The binder covered a largely helical surface of Immunity protein 7 from Lentzea, where tryptophans and aliphatic side chains lay among charged residues, with a loop on either side. It was a 90-residue minibinder that met this surface with its first and third helices. All structures and outcomes here were computed, so the effects on binding are predictions, however believable they look.

Target (possibly one domain of the protein): MPEQPSPHRQKHRQMQWSIGVLGDFVWMNLPEARPFLAERIAAEVEEAIDHDRELQPIQPMDTARDVLWYPLIQPALDAEPMDEEWVTRLLRIVREAWELEPPPWEDTRYGLRVYVLENLDVPDYLPIVERLDPALHAVIRNVIGS

Starting binder: MIEYKFKDKKFELTEREAKFAKKMYELVTSFVAQAPNNKDFKEELEELLLDLLEILSELSKEGLNSDDLKEILKIFVAAIAAIIFELKNS

Predicted structure:
């Protein structure tokens, strides 16, 4: 049976287009992400035009992948020398985002797990996370396992 | 070129520019609906949309390419979000 709890056509509950709870959090708390979030929104506008469809909300996976991981977290971890203050700040943002309370149709934890936590759980990065944010390291261990 | 009307003003836009304008209106409308005291911000966001239309109309005379439209869109998305952020913190 198809599930459609919030079709885009309802007017009273389903609300307008949005960037979601994760997107709002990132915009408000990580100014360095704003150009990449704007780029992701612009890409959605272009896709909607090209496919003659309504705007779709920015999903948590899109934000985690296209705003956090590839443009910010991965380059910060790969930098030589690594800017430890910057990496520490990025890790804190991820840990705080993990504790957000999104509505049921926004799976923020899944997006963060797939595109951030699993990518951190590799030999090159995991020791950095353990050193700079032990609490986030514990989250990774608990969510992904040993 | 097509004629695009907004707030009693007329703008001559390419077909693609008019589609951008319509989607930007959707964005503005969505953000206004999310603002708790949106009367003053509605007017401010509508003025921003008028600025976009003027810019698109002027640049269409010079042959605006797809990359130029993306950059303009990113600028206006950032401006819209900054207005909403200011509202949430005031």

At the start, binder helix 1 ran across target Trp17, Ile41, Val45, Ile49 and Leu55, while helix 3 lay against target Trp27, Met28 and the stretch from Ala38 to Glu46. Binder Arg16 and Lys88 formed salt bridges with target Asp50 and Asp24, respectively. Each candidate carried binder mutations made on the running best and was compared with it.

L27I, in helix 1, was predicted to be advantageous and became the running best. Leucine had packed against target Trp17, Ile41 and Leu55, and isoleucine kept Trp17 and Leu55. Elsewhere, the backbone of binder Ala81 gained a hydrogen bond to target Trp27 and binder Phe85 reached target Arg34, while binder Lys23 left target Ala48. The branched side chain may have seated the helices differently, though the contacts did not clearly explain the gain.

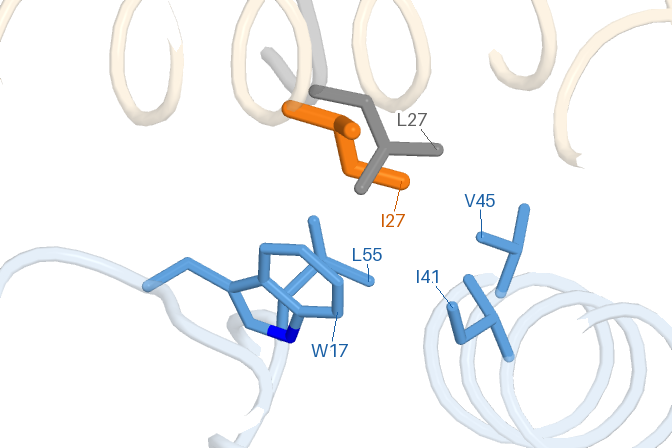
L27I beside target Trp17, Ile41, Val45 and Leu55, with the old side chain gray, the new one orange and target residues blue. Dashes in these pictures mark polar contacts in a single prediction; a bond that most other predictions lack is treated as absent in the text.

With A78Y/A81L, in helix 3, the modelled interaction got much stronger, and both mutations were carried forward. Ala78 had only grazed the target, whereas tyrosine lay against target Trp27, Arg34, Pro35 and Ala38. Leu81 gave up the backbone hydrogen bond but stayed on Trp27 and reached target Ile41. Binder Phe85 and Asn89 also gained packing, although Glu26 and Leu73 lost some. The larger side chains probably covered nonpolar surface that the alanines had left open, but their separate contributions were unknown.

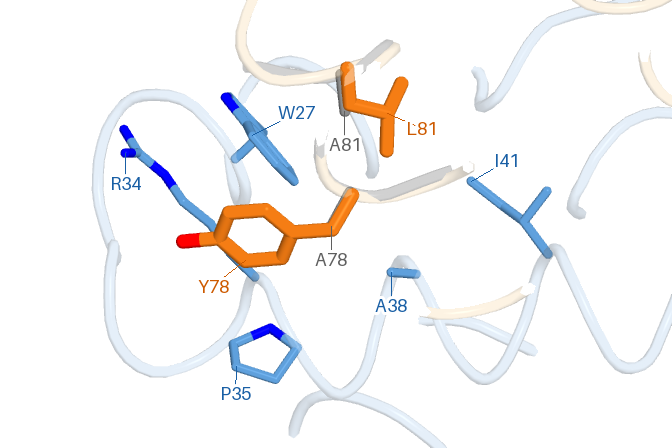
A78Y/A81L with target Trp27, Arg34, Pro35, Ala38 and Ile41.

K23V/L81R was predicted to be very damaging and was dropped. Val23, in helix 1, kept lysine's packing on target Val45, Ile49 and Leu55 but lost its hydrogen bond to the backbone of target Arg53. Arg81 formed a salt bridge with target Asp24 and remained on Trp27, but left Ile41. A charge in this nonpolar site may have cost more than the salt bridge returned, though either mutation could have contributed.

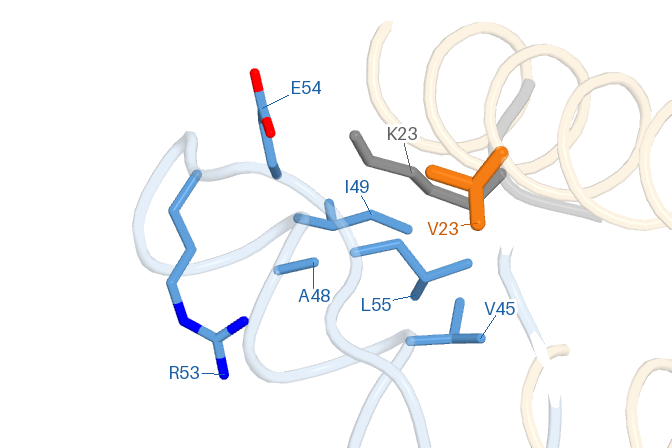
K23V near target Val45, Ile49, Arg53 and Leu55.

K74A/I80L/I84V, all in helix 3, came out ahead in the prediction and became the running best. Lys74 had packed on target Ala38 and Glu39, while alanine touched only Glu39. Positions 80 and 84 had no lasting target contact before or after. Binder Leu81 now reached target Leu37, and binder Gln34 lost its hydrogen bond to the backbone of target Trp17. Helix 3 may have settled better, but no single mutation could be credited.

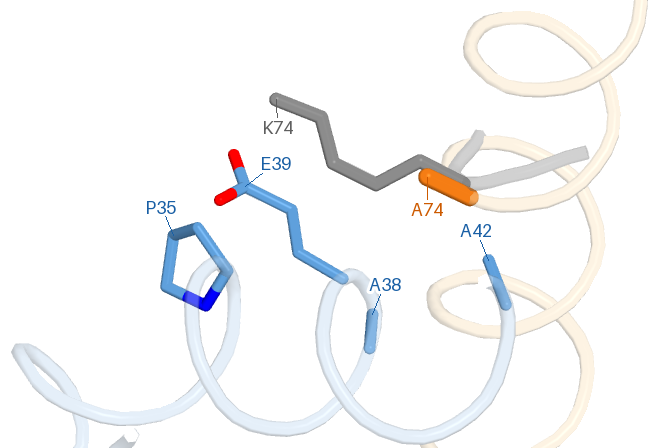
K74A with target Pro35, Ala38, Glu39 and Ala42.

K5E/L73A was predicted to be tolerated, with no advantage, so the running best stood. Position 5, in a binder strand, stayed clear of the target. In helix 3, Leu73 was by now back against target Ala42 and Val45. Alanine kept only Ala42, but binder Met24 picked up Val45, perhaps compensating.

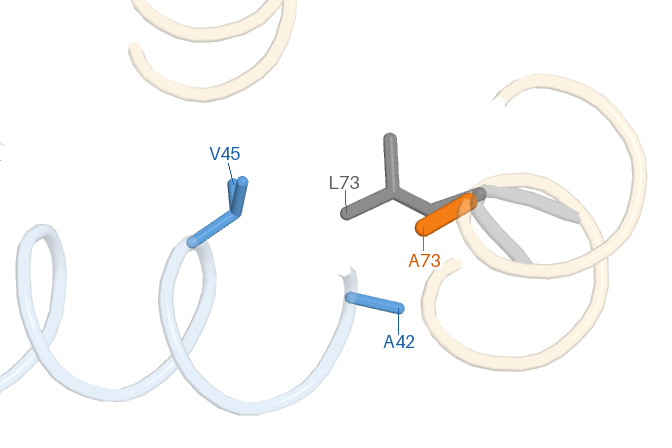
L73A with target Ala42 and Val45.

L73A alone left the modelled interaction about as strong as before and was not kept. Again, binder Met24 took over the contact with target Val45. This suggested that leucine's bulk was dispensable here and that K5E had hidden no substantial effect.

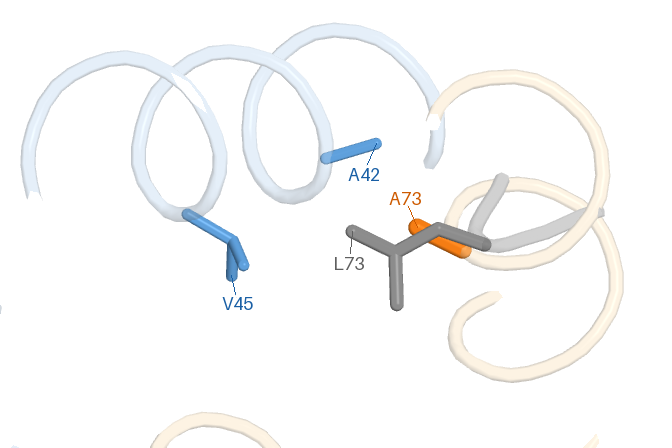
L73A beside target Ala42 and Val45.

S57A was predicted to be harmless and was not adopted. Neither serine nor alanine at this helix 2 position held a contact with the target, which fitted the lack of change.

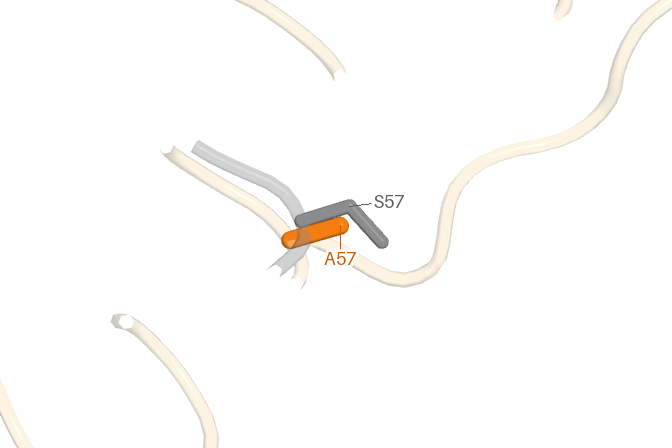
S57A, with no target residue near enough to be drawn.

K5F/E26L/L73M came out level in the prediction and was set aside. Position 5 remained off the interface. Glu26, in helix 1, had sat near the like charge of target Glu54, and leucine removed that pairing without making a contact of its own. Met73 kept target Ala42 but lost Val45. Any relief of repulsion was apparently small or offset.

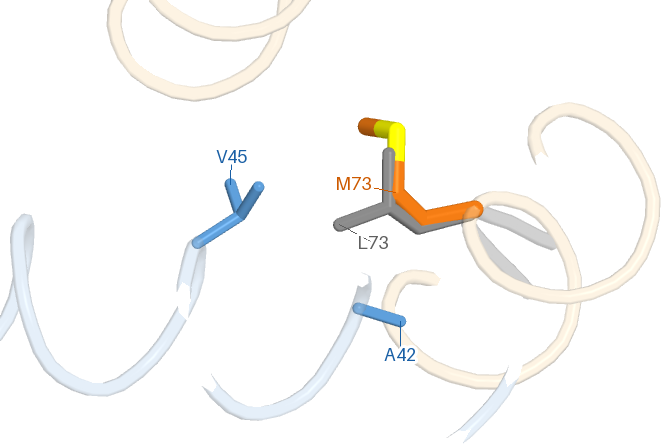
L73M with target Ala42 and Val45.

A82E, in helix 3, was predicted neither to strengthen nor to weaken binding, and the running best stayed. Glutamate packed on target Trp27, which alanine had only brushed, while binder Lys70 lost its packing on target Glu46. An added contact did not necessarily bring a predicted gain.

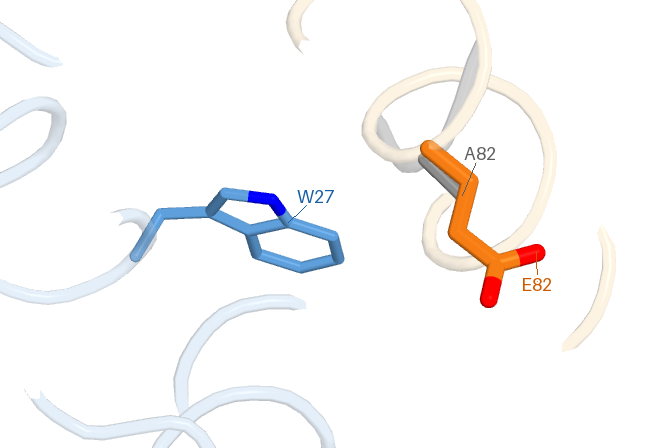
A82E beside target Trp27.

K23P/I27V/L81S was predicted to weaken binding greatly and was discarded. The binder could no longer be placed reliably, so its new contacts were unknown. Proline tends to disrupt a helix, valine shortened the side chain facing target Trp17 and Leu55, and serine put a small polar group where leucine had met target Trp27, Leu37 and Ile41. Any of these could have mattered.

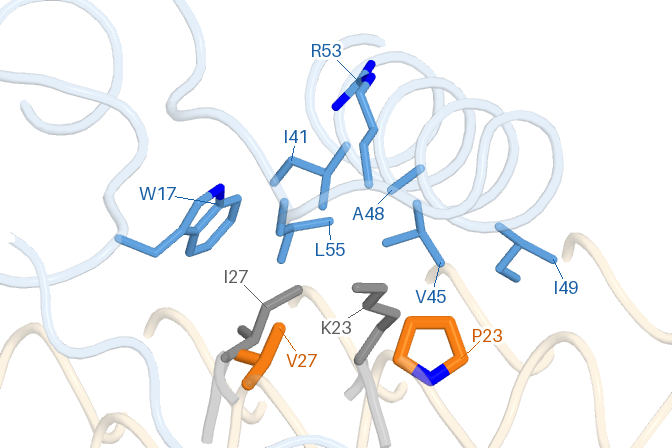
K23P/I27V with target Trp17, Ile41, Val45, Ile49 and Leu55.

For E26Q, the prediction was essentially unchanged, and the mutation was not kept. Glutamine removed the negative charge near target Glu54 and only skimmed Glu54 and Leu55. Tested in isolation, that repulsion seemed to matter little.

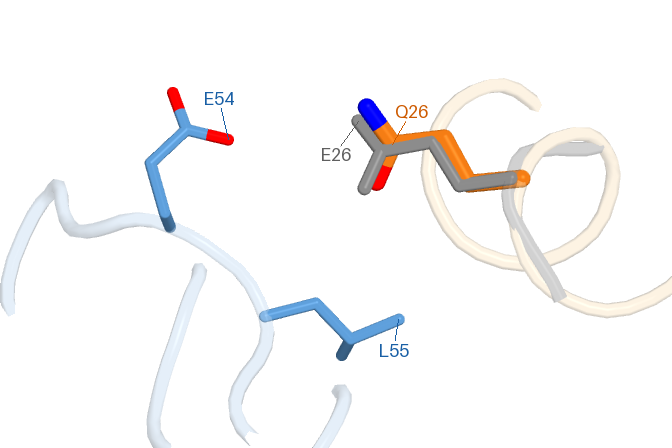
E26Q beside target Glu54 and Leu55.

F20M/E26F/L81E came out far behind in the prediction and was dropped. In helix 1, Phe20 had packed on target Val45, Glu46 and Ile49, whereas methionine merely brushed the latter two. Phe26 gained target Met15 and Trp17. Glu81 kept target Trp27 but lost Leu37 and Ile41. Weaker nonpolar packing at 20, at 81 or at both probably outweighed the new aromatic contacts.

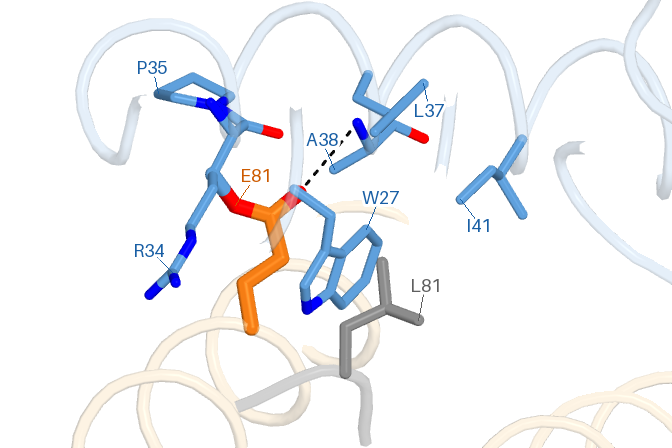
L81E among target Trp27, Arg34, Leu37, Ala38 and Ile41.

E26D/F31W, in helix 1, was predicted to be harmful and was not carried forward. Asp26 was no longer close to target Glu54 and only grazed Leu55. Trp31 packed on target Trp17 as phenylalanine had, but binder Ser30 lost Trp17 and binder Leu81 lost target Leu37. The larger ring may have shifted the fit, or aspartate may have suited the helix poorly.

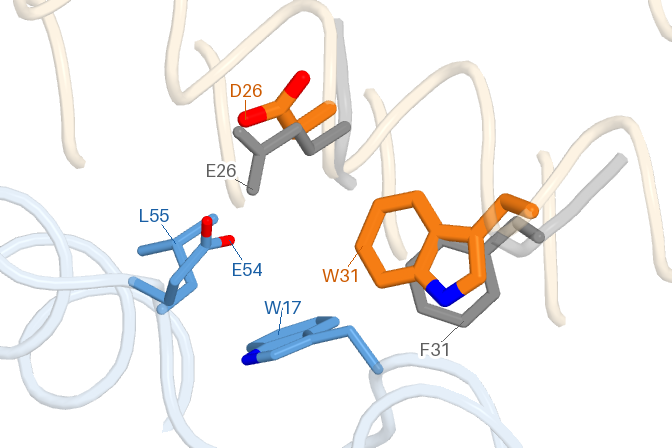
E26D/F31W with target Trp17, Glu54 and Leu55.

With I27D, the modelled interaction got much weaker, so isoleucine stayed. No dependable bound arrangement emerged. Isoleucine had lain against target Trp17 and Leu55, and a carboxylate there would probably have to shed water with no positive partner to compensate. This single mutation showed how sensitive the prediction was to position 27.

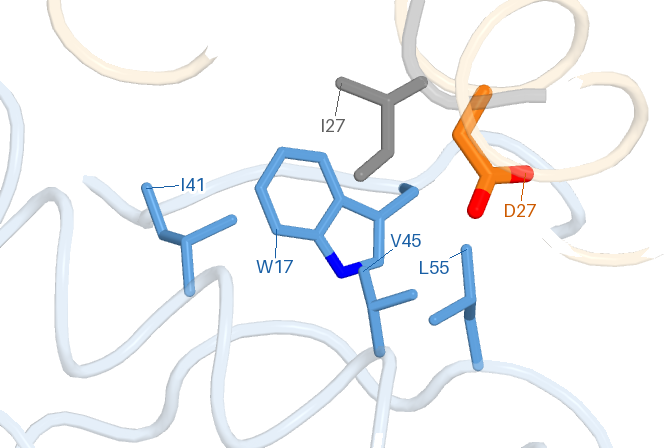
I27D laid onto the earlier design's pose, with target Trp17, Ile41, Val45 and Leu55.

K23L/E43N was predicted to be tolerated but was not adopted. Leu23 preserved the packing on target Val45, Ile49 and Leu55 without the hydrogen bond to Arg53. Binder position 43, in helix 2, stayed off the target, and binder Lys70 lost its packing on target Glu46. Lysine's aliphatic stem therefore seemed more useful than its charged tip, making that lost hydrogen bond an unlikely explanation for the K23V/L81R result.

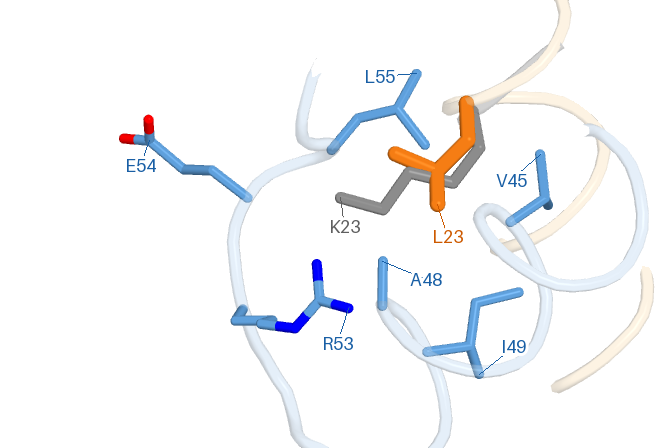
K23L near target Val45, Ile49, Arg53 and Leu55.

K22I/I27N/Y78D was predicted to be severely damaging and was discarded, and its placement on the target was uncertain. Lys22, in helix 1, had held no target contact. Asn27 put a polar group where isoleucine had met target Trp17 and Leu55, and Asp78 removed the ring spanning target Trp27, Arg34, Pro35 and Ala38. Either was a plausible cause.

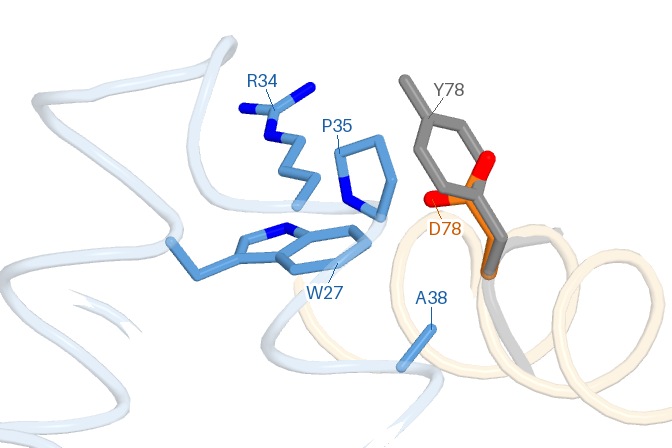
Y78D with target Trp27, Arg34, Pro35 and Ala38.

I27T/L73W/K88E fell far behind in the prediction, leaving the running best in place. No trustworthy complex was obtained. Threonine made position 27 smaller and more polar, and tryptophan may have crowded target Ala42 and Val45. Glu88, in helix 3, replaced the salt bridge partner of target Asp24 with a like charge. These effects could not be separated.

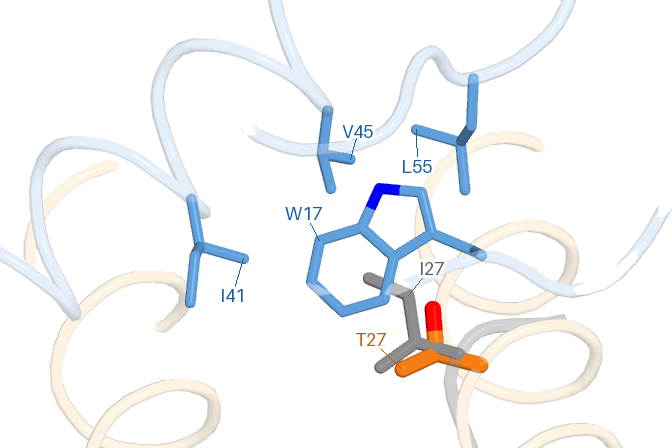
I27T laid onto the earlier design's pose, with target Trp17, Ile41, Val45 and Leu55.

The best design overall carried L27I/K74A/A78Y/I80L/A81L/I84V. It was predicted to bind far better than the start, with a confidently modelled interface.

Final binder: MIEYKFKDKKFELTEREAKFAKKMYEIVTSFVAQAPNNKDFKEELEELLLDLLEILSELSKEGLNSDDLKEILAIFVYALLAIVFELKNS

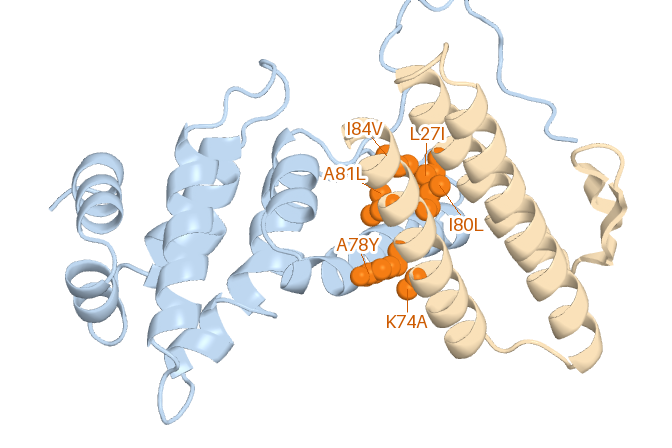
The final complex, with the target pale blue, the binder pale orange and side chains differing from the start as orange spheres.

The predictions favored nonpolar coverage from both binder helices. Position 27 needed a sizeable aliphatic side chain against target Trp17 and Leu55, with isoleucine ahead of leucine. Tyr78 and Leu81 together gave the largest predicted gain, around target Trp27, Ala38 and Ile41. Binder Phe20 on target Val45 and Ile49, Phe31 on Trp17, and Phe85 on Trp27 and Met28 completed the aromatic packing, and position 23 accepted lysine or leucine. Binder Arg16, Lys70 and Lys88 met target Asp50, Glu46 and Asp24, though those salt bridges were never tested alone. Binder positions 26, 57, 73 and 82 allowed some substitution without gain. The predictions argued against aspartate at 27 and, from combined mutations only, against other small or polar residues there, polar or charged residues at 81, aspartate at 78, proline at 23 and the E26D/F31W pair.